A tryptophan, flanked along its helix by a methionine and isoleucines, marked the binding site on this DUF2849 domain-containing protein from Paracoccaceae. Aspartates lay in the loops at both ends of that helix. The starting binder was a helical minibinder of 89 residues. Nothing was tested at the bench, so all structures and effects on binding here are a model's predictions.

Target sequence: MSRKFIPGVISANDLREGHVVYMNDAGRWVLRLSDAAYLDDPVIAEMWLSIANAQTDRVVGAYLAPATLGPNGPEPAHFREAFRASGPSIEIPGS

Starting binder: NEDEEALKFLEEILKLIKQGKMDLSPDTAMKLIAMLIRMFRKYRKKAKNGNKKAKKIVKKSKKVLKFFLKYWKKLVKKAKKKKKKKKKN

A model of the two together, with the target as the first chain:
């Protein structure tokens, strides 16, 4: 397989409340994408994903969400990940 | 070097767990795993730049990390079983 590894963060949904969560570099689930661990090494990403998948009493749907590293931490690499990171849709009057 | 001292400390904890002289909570085991992963990442970057000491640290930390990941997964399984038992009682 000649596929390129795409850096990212581990994202999931809280089992009980359903909101989006991200894994930080202490192995804790945090609410903000910018606080997540940026994973640019496929070996390390696999380790954290294995940890996330073992936490079936905390989260569901863990996956590596593509991200880029900005000045204040990880940022969304794609529009869908940006939308996911912002939470529920923000309805703007007249939009 | 603080990282080498930390790795020696974690190797000692590993030995105590293997001997049945120590058990960790899932939270404590995760703190050690996170420390190991941070160290592993740091020294993988240095090893790619040709640092011979870093290559040895990567090899050693990977071995210790594999142990603690297996151990942590066992602890998480045990905790789920205890929760189930207590709810039944």
């Amino acid at each position: 397989m000649s596929r390129k590894f795409i850096p990212g963060v581990i994202s999931a949904n809280d089992l009980r409340e359903g909101h989006v969560v991200y894994m930080n570099d202490a192995g804790r689930w945090v609410l903000r994408l910018s606080d997540a661990a940026y994973l640019d090494d496929p070996v390390i990403a696999e380790m954290w994903l294995s940890i996330a998948n073992a936490q079936t009493d905390r989260v569901v749907g863990a996956y590596l969400a593509p991200a880029t590293l900005g000045p204040n931490g990880p940022e969304p690499a794609h529009f869908r990940e940006a939308f996911r990171a912002s939470g529920p849709s923000i309805e703007i009057p007249g939009s | 070097n603080e990282d080498e001292e930390a790795l020696k400390f974690l190797e000692e904890i590993l030995k105590l767990i293997k001997q049945g002289k120590m058990d960790l909570s899932p939270d404590t085991a995760m703190k050690l795993i996170a420390m190991l992963i941070r160290m592993f990442r740091k020294y993988r970057k240095k090893a790619k730049n040709g640092n011979k000491k870093a290559k040895k640290i990567v090899k050693k930390s990977k071995k210790v990390l594999k142990f603690f990941l297996k151990y942590w997964k066992k602890l998480v399984k045990k905790a789920k079983k205890k929760k189930k038992k207590k709810k039944k009682n």

The binder laid its second and third helices against target Trp48 and its neighbours. Every mutation was made in the binder, and each design was built on and compared with the running best, initially the starting sequence.

## Design 1: M30Y/F40D/R44E

Binder Met30 had packed against target Gly27, Trp48 and Ile51, and Phe40 against target Val43, Ile44 and Met47. Arg44 had formed a salt bridge with target Asp41 and rested on Val43. Predicted affinity fell sharply, and no reliable pose emerged. An aspartate facing hydrophobic residues and a glutamate facing Asp41 were both plausible causes, though neither was tested alone.

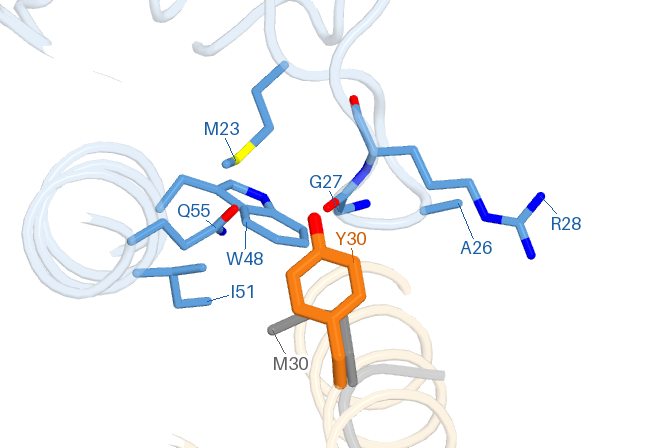
M30Y laid onto the earlier pose near target Gly27, Trp48 and Ile51, with the old side chain gray, the new one orange and target residues blue. Here and below, any dashes link polar atoms that lie close in one sampled model; only those that persist from model to model count as bonds in the text.

## Design 2: I37V/R38S/R41Q

Binder Ile37 had sat on target Met47 and Trp48, Arg38 had grazed target Asp25, and Arg41 had leaned on target Ile44. The design was predicted to bind much worse. Val37 met Ile44 and Trp48, Ser38 made no lasting contact, and Gln41 only brushed target Tyr38 and Ile44.

The binder shifted. Its Ile33 reached target Met47 and Ile51 and its Arg44 paired with target Asp40, but Met30 left Trp48 and Phe40 left Val43 and Met47. Shortening these side chains together probably unsettled the hydrophobic fit.

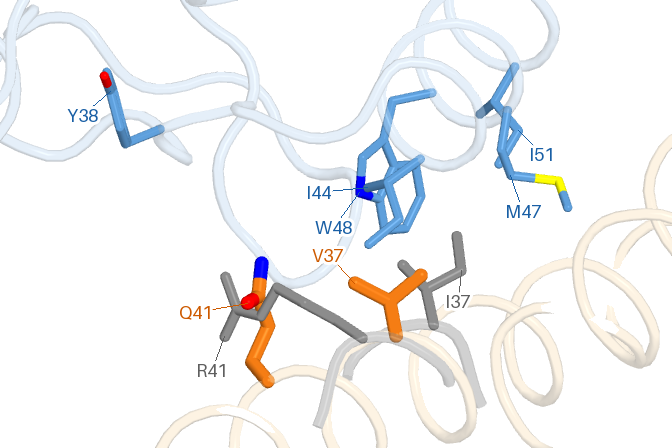
I37V and R41Q with target Tyr38, Ile44, Met47 and Trp48.

## Design 3: K31Y/I33D/L65I

Binder Lys31 had lain near the like-charged target Arg28, Ile33 had skimmed target Ile51, and Leu65 had packed against target Met47. The result was a large predicted loss, with no dependable placement of the binder. Any relief of repulsion may have been outweighed by an aspartate beside Ile51 or by altered branching against Met47.

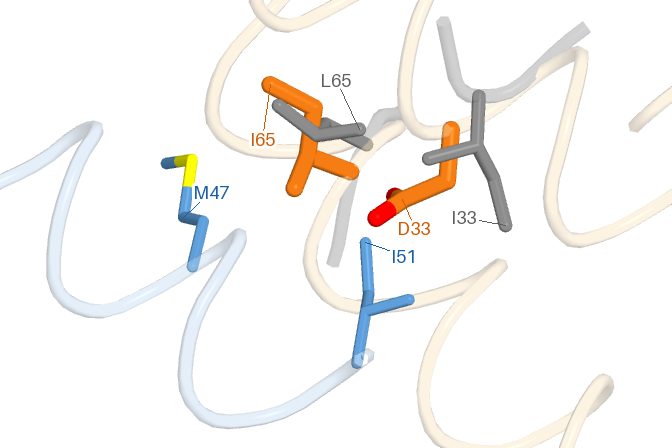
L65I and I33D laid onto the earlier pose, beside target Met47 and Ile51.

## Design 4: R44K

Binder Arg44 had combined its salt bridge to target Asp41 with packing on Val43. With lysine there, the modelled interface deteriorated. Lys44 kept the salt bridge and packed against Asp41, but no longer against Val43. Positive charge alone was apparently not enough, and arginine's reach and flat guanidinium group may have let it serve both neighbours.

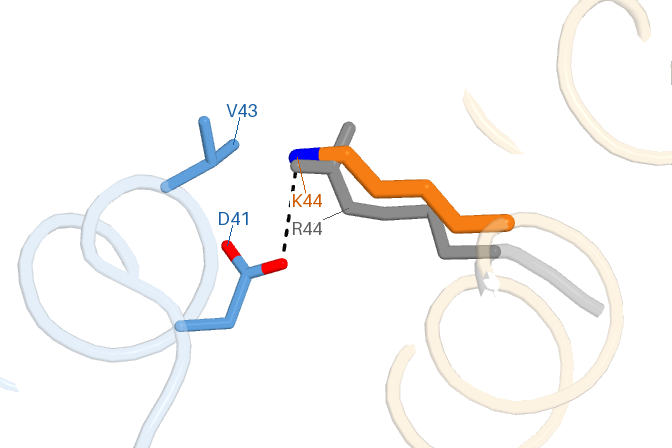
R44K beside target Asp41 and Val43.

## Design 5: R44G

Glycine removed the binder side chain that had spanned target Asp41 and Val43. Predicted affinity dropped steeply, and the model could not settle on a pose. The mutation took away both charge and packing, and glycine may also have loosened the second helix.

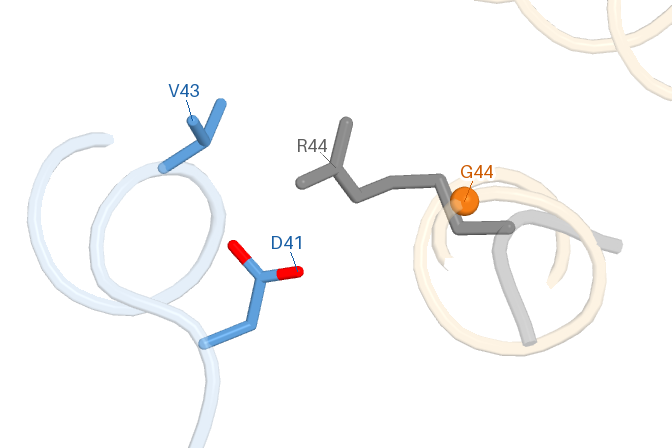
R44G with target Asp41 and Val43.

## Design 6: R44F/W72Y/K73Y

Alongside the Arg44 link to target Asp41, this design altered binder Trp72, which had covered target Ile51, Ala54 and Gln55, and Lys73, which had hydrogen-bonded to target Ser50. It was predicted to bind far worse and gave no trustworthy pose. Losing the arginine could have been sufficient, which left the effect of either tyrosine unknown.

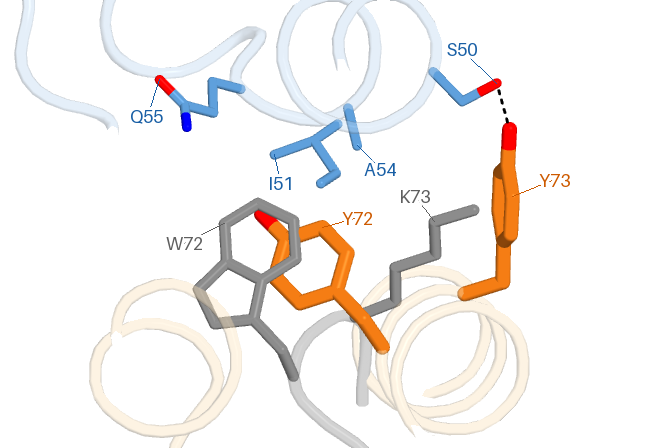
W72Y and K73Y near target Ser50, Ile51, Ala54 and Gln55.

## Design 7: V76F

Binder Val76, on the third helix, had made only glancing contact with target Ala54. Phenylalanine brought a large predicted loss and left the binder's position uncertain. The light contact had evidently not meant spare room, and the ring probably crowded the end of the target helix.

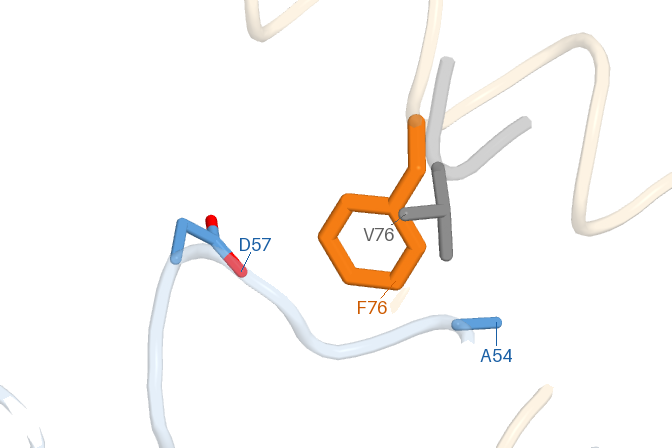
V76F laid onto the earlier pose, near target Ala54 and Asp57.

## Design 8: A34K

Binder Ala34 had nestled against Ala26 in a target loop. The modelled interface deteriorated badly with lysine, and no convincing pose remained. Two alanines in contact suggested a close approach of the backbones, leaving little space for a long, charged side chain even with target Asp25 nearby.

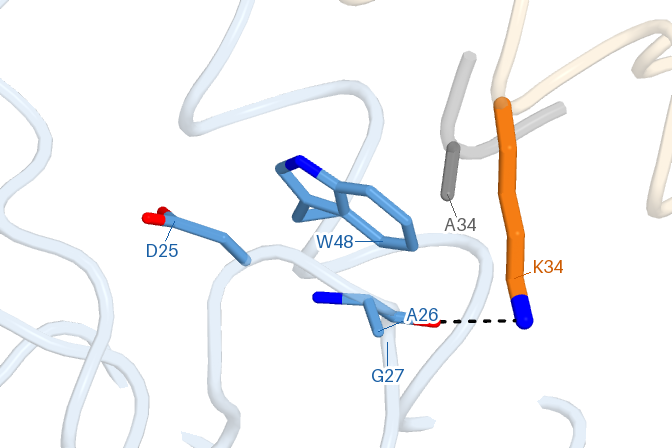
A34K among target Asp25, Ala26, Gly27 and Trp48.

## Design 9: A34Y/K80R/K83L

Binder Ala34 had faced target Ala26, while Lys80 had hydrogen-bonded to target Thr56 and rested on Asp57. Lys83 had formed a salt bridge with Asp57, close to the like-charged target Arg16. Predicted affinity fell a long way, with no secure pose. Tyrosine likely overfilled position 34, but leucine also removed a salt bridge, so the cause could not be isolated.

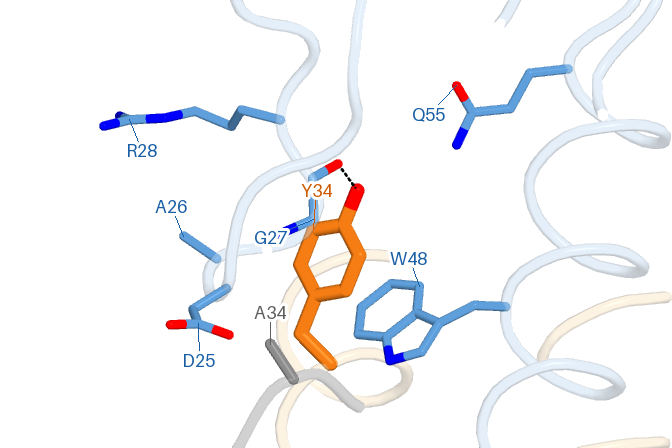
A34Y near target Ala26, Gly27 and Trp48.

## Design 10: R44Y

Tyrosine alone replaced the binder arginine that had met target Asp41 and Val43. This design was predicted to bind much worse, and its placement was unresolved. An aromatic ring and a hydroxyl seemed a poor substitute for a positive charge beside the aspartate.

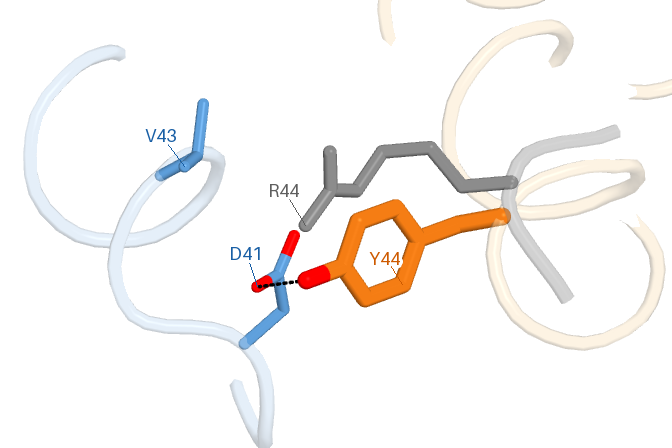
R44Y next to target Asp41 and Val43.

## Design 11: F40M/K45M/L65E

Binder Phe40 had covered target Val43, Ile44 and Met47, Lys45 had brushed target Asp40, and Leu65 had lain on Met47. A heavy predicted loss followed, without a credible pose. Glutamate against Met47 was a likely liability, though the loss of the ring or of the lysine's charge may have contributed.

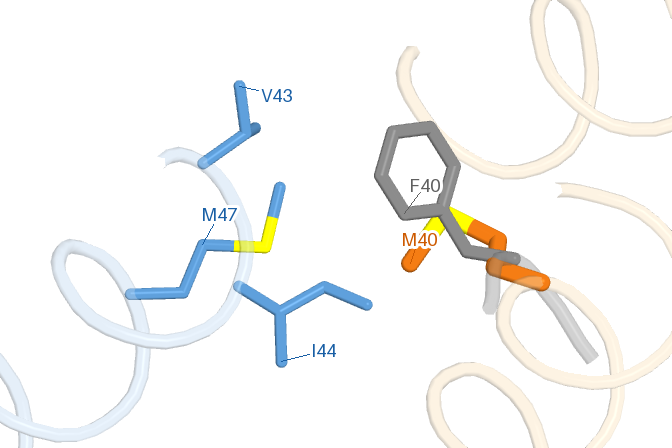
F40M laid onto the earlier pose, against target Val43, Ile44 and Met47.

## Design 12: F40I

This mutation exchanged only the binder ring that had lain across target Val43, Ile44 and Met47. Predicted affinity fell sharply. Ile40 held on to Met47 alone. Binder Ala34 gained target Trp48 and Ile37 gained Ile44, but Lys73 lost its hydrogen bond to target Ser50 and Lys80 its packing on Asp57. Hydrophobicity was evidently insufficient, and the patch seemed to need the breadth of phenylalanine.

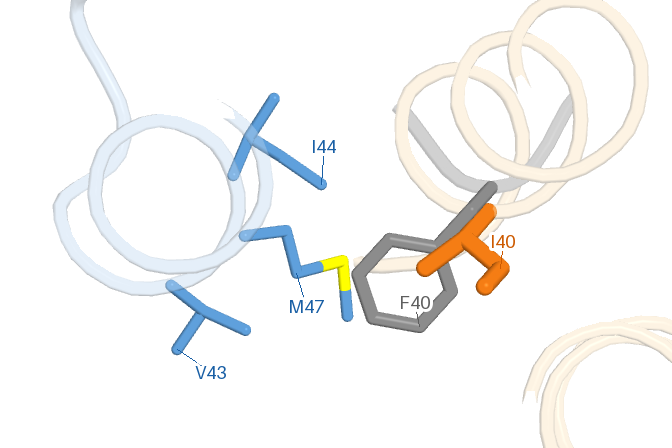
F40I with target Val43, Ile44 and Met47.

## Design 13: K62R/K66M/W72Y

Binder Lys62 and Lys66 had made no consistent contact with the target, whereas Trp72 had packed against target Ile51, Ala54 and Gln55. The modelled interface improved, and this design became the running best.

Tyr72 hydrogen-bonded to Gln55, while Arg62 lightly touched target Val43 and Met66 grazed Met47. Binder Leu69 added packing on Met47, and Lys73 traded its hydrogen bond to target Ser50 for packing there. The new polar contact or the extra cover around Met47 may have helped, but no mutation could be credited alone. Tyr72 had also appeared in design 6, whose predicted loss thus more likely arose from its other mutations.

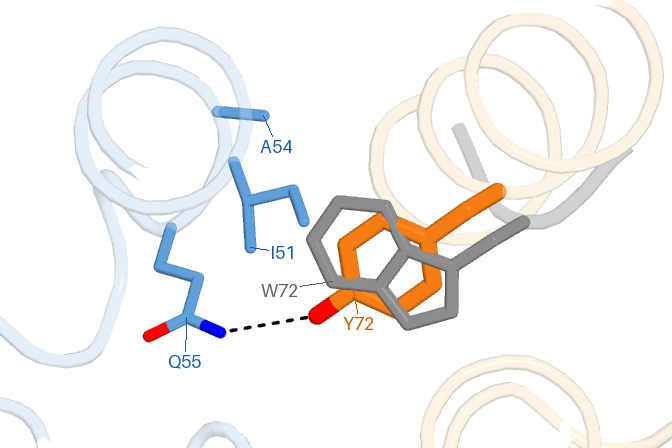
W72Y beside target Ile51, Ala54 and Gln55.

## Design 14: I33Y/L65R/K83R

Binder Ile33 had lightly touched target Ile51, Leu65 had packed on target Met47, and Lys83 had paired with target Asp57 near Arg16. The design was predicted to bind far worse, and no firm pose was found. As in design 11, a charge had replaced the leucine facing Met47, although the bulk of Tyr33 offered another explanation.

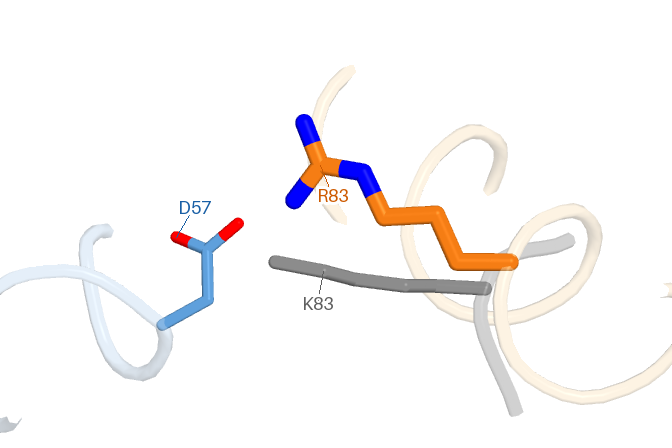
K83R laid onto the earlier pose, near target Asp57.

## Design 15: L69I

Binder Leu69 had packed against target Met47 and Ile51. Its isomer gave a predicted gain and was carried forward in the running best. Ile69 kept the same partners, while binder Ala34 gained packing on target Trp48 and Tyr72 on Ile51. The different branching perhaps let both helices seat more closely, an inference resting on those neighbouring contacts.

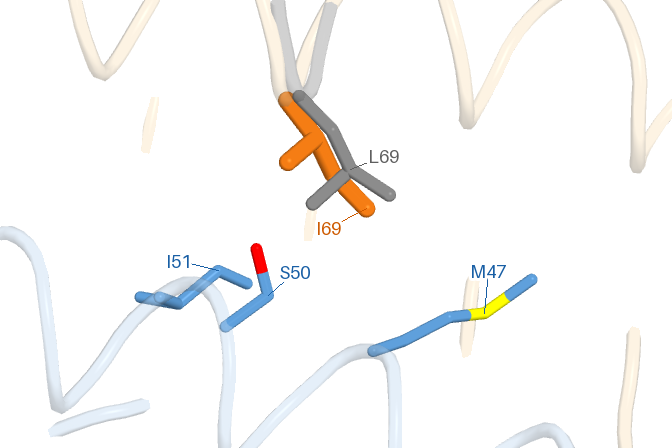
L69I with target Met47, Ser50 and Ile51.

## Design 16: R44N/R62E/V76F

Binder Arg44 had packed on target Asp41 and Val43 while keeping its salt bridge. Arg62 had skimmed target Val43 and Met47, and Val76 had grazed Ala54. Predicted affinity dropped greatly, leaving no reliable pose. This was consistent with the earlier predicted losses from replacing Arg44 and from V76F alone, and it revealed little about Glu62.

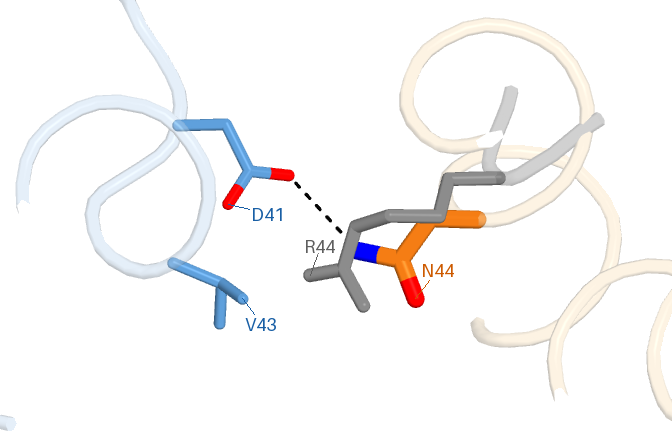
R44N near target Asp41 and Val43.

## Design 17: A34V/R44Q/I69L

Binder Ala34 had fitted against target Ala26 and Trp48, Arg44 against Asp41 and Val43, and Ile69 against Met47 and Ile51. The modelled interface deteriorated severely. Val34 kept only Ala26, Gln44 made faint contacts without a salt bridge, and Leu69 retained the isoleucine's partners. Binder Met30 came away from target Gly27 and Trp48, and Tyr72 moved its packing from Ile51 to Gln55. Valine may have wedged the helix away from Trp48, but the missing charge and the return to leucine probably shared the cost.

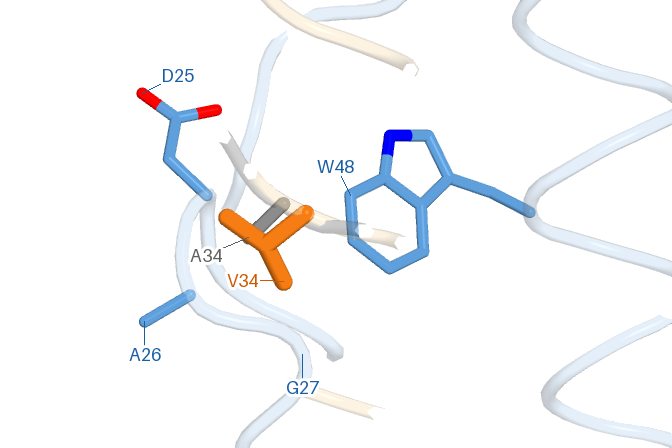
A34V among target Asp25, Ala26, Gly27 and Trp48.

## Design 18: I37R/R62Q/K73L

Binder Ile37 had packed on target Met47 and Trp48, and Arg62 had brushed Val43 and Met47. Lys73, again hydrogen-bonded to target Ser50, had also rested on Ser50 and Ala54. The outcome was a large predicted loss with no well-defined pose. Arginine probably put a charge into the hydrophobic centre, while leucine could not make the bond to Ser50, and their effects were not separated.

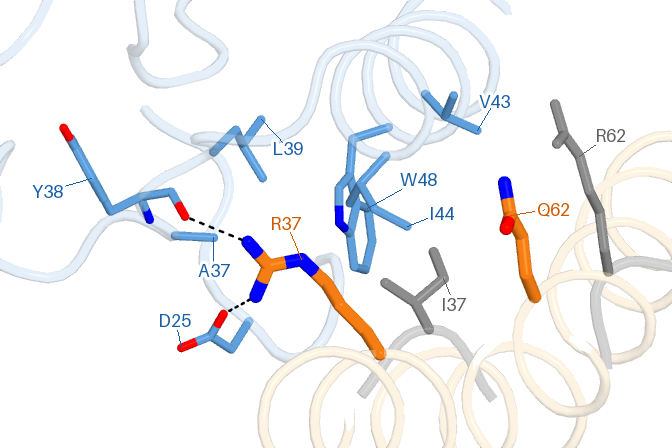
I37R and R62Q near target Val43, Ile44 and Trp48.

## What the predictions favored

The best design overall was design 15, carrying K62R/K66M/L69I/W72Y. It was predicted to bind better than the start, and its interface was modelled with confidence.

Final binder: NEDEEALKFLEEILKLIKQGKMDLSPDTAMKLIAMLIRMFRKYRKKAKNGNKKAKKIVKKSRKVLMFFIKYYKKLVKKAKKKKKKKKKN

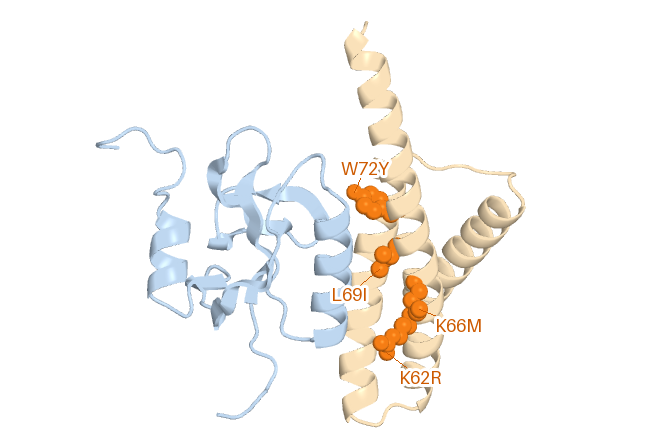
The whole final complex, with the target pale blue, the binder pale orange and the side chains that differ from the start as orange spheres.

The predictions favored a closely fitted hydrophobic face over target Val43, Ile44, Met47, Trp48 and Ile51, supplied by binder Met30, Ile37, Phe40, Leu65 and Ile69. Single mutations supported a broad ring over isoleucine at position 40, and isoleucine over leucine at 69. They also pointed to small side chains at binder position 34, against target Ala26 and Trp48, and at 76, near target Ala54.

At the edges, the clearest preference was for binder Arg44, pairing with target Asp41 while packing on Val43, where even lysine gave a predicted loss. Binder Arg41 rested on target Ile44, and Tyr72, Lys73 and Lys80 hydrogen-bonded to target Gln55, Ser50 and Thr56 respectively, though none of these was tested alone. Tyr72 was favored as part of a set with Arg62 and Met66.

The changes to avoid, by these predictions, were replacing binder Arg44, shrinking Phe40 and adding bulk at 34 or 76. Charges at binder positions 33, 37, 40 and 65 also looked unsuited to this target's hydrophobic patch, although that evidence came only from combined mutations.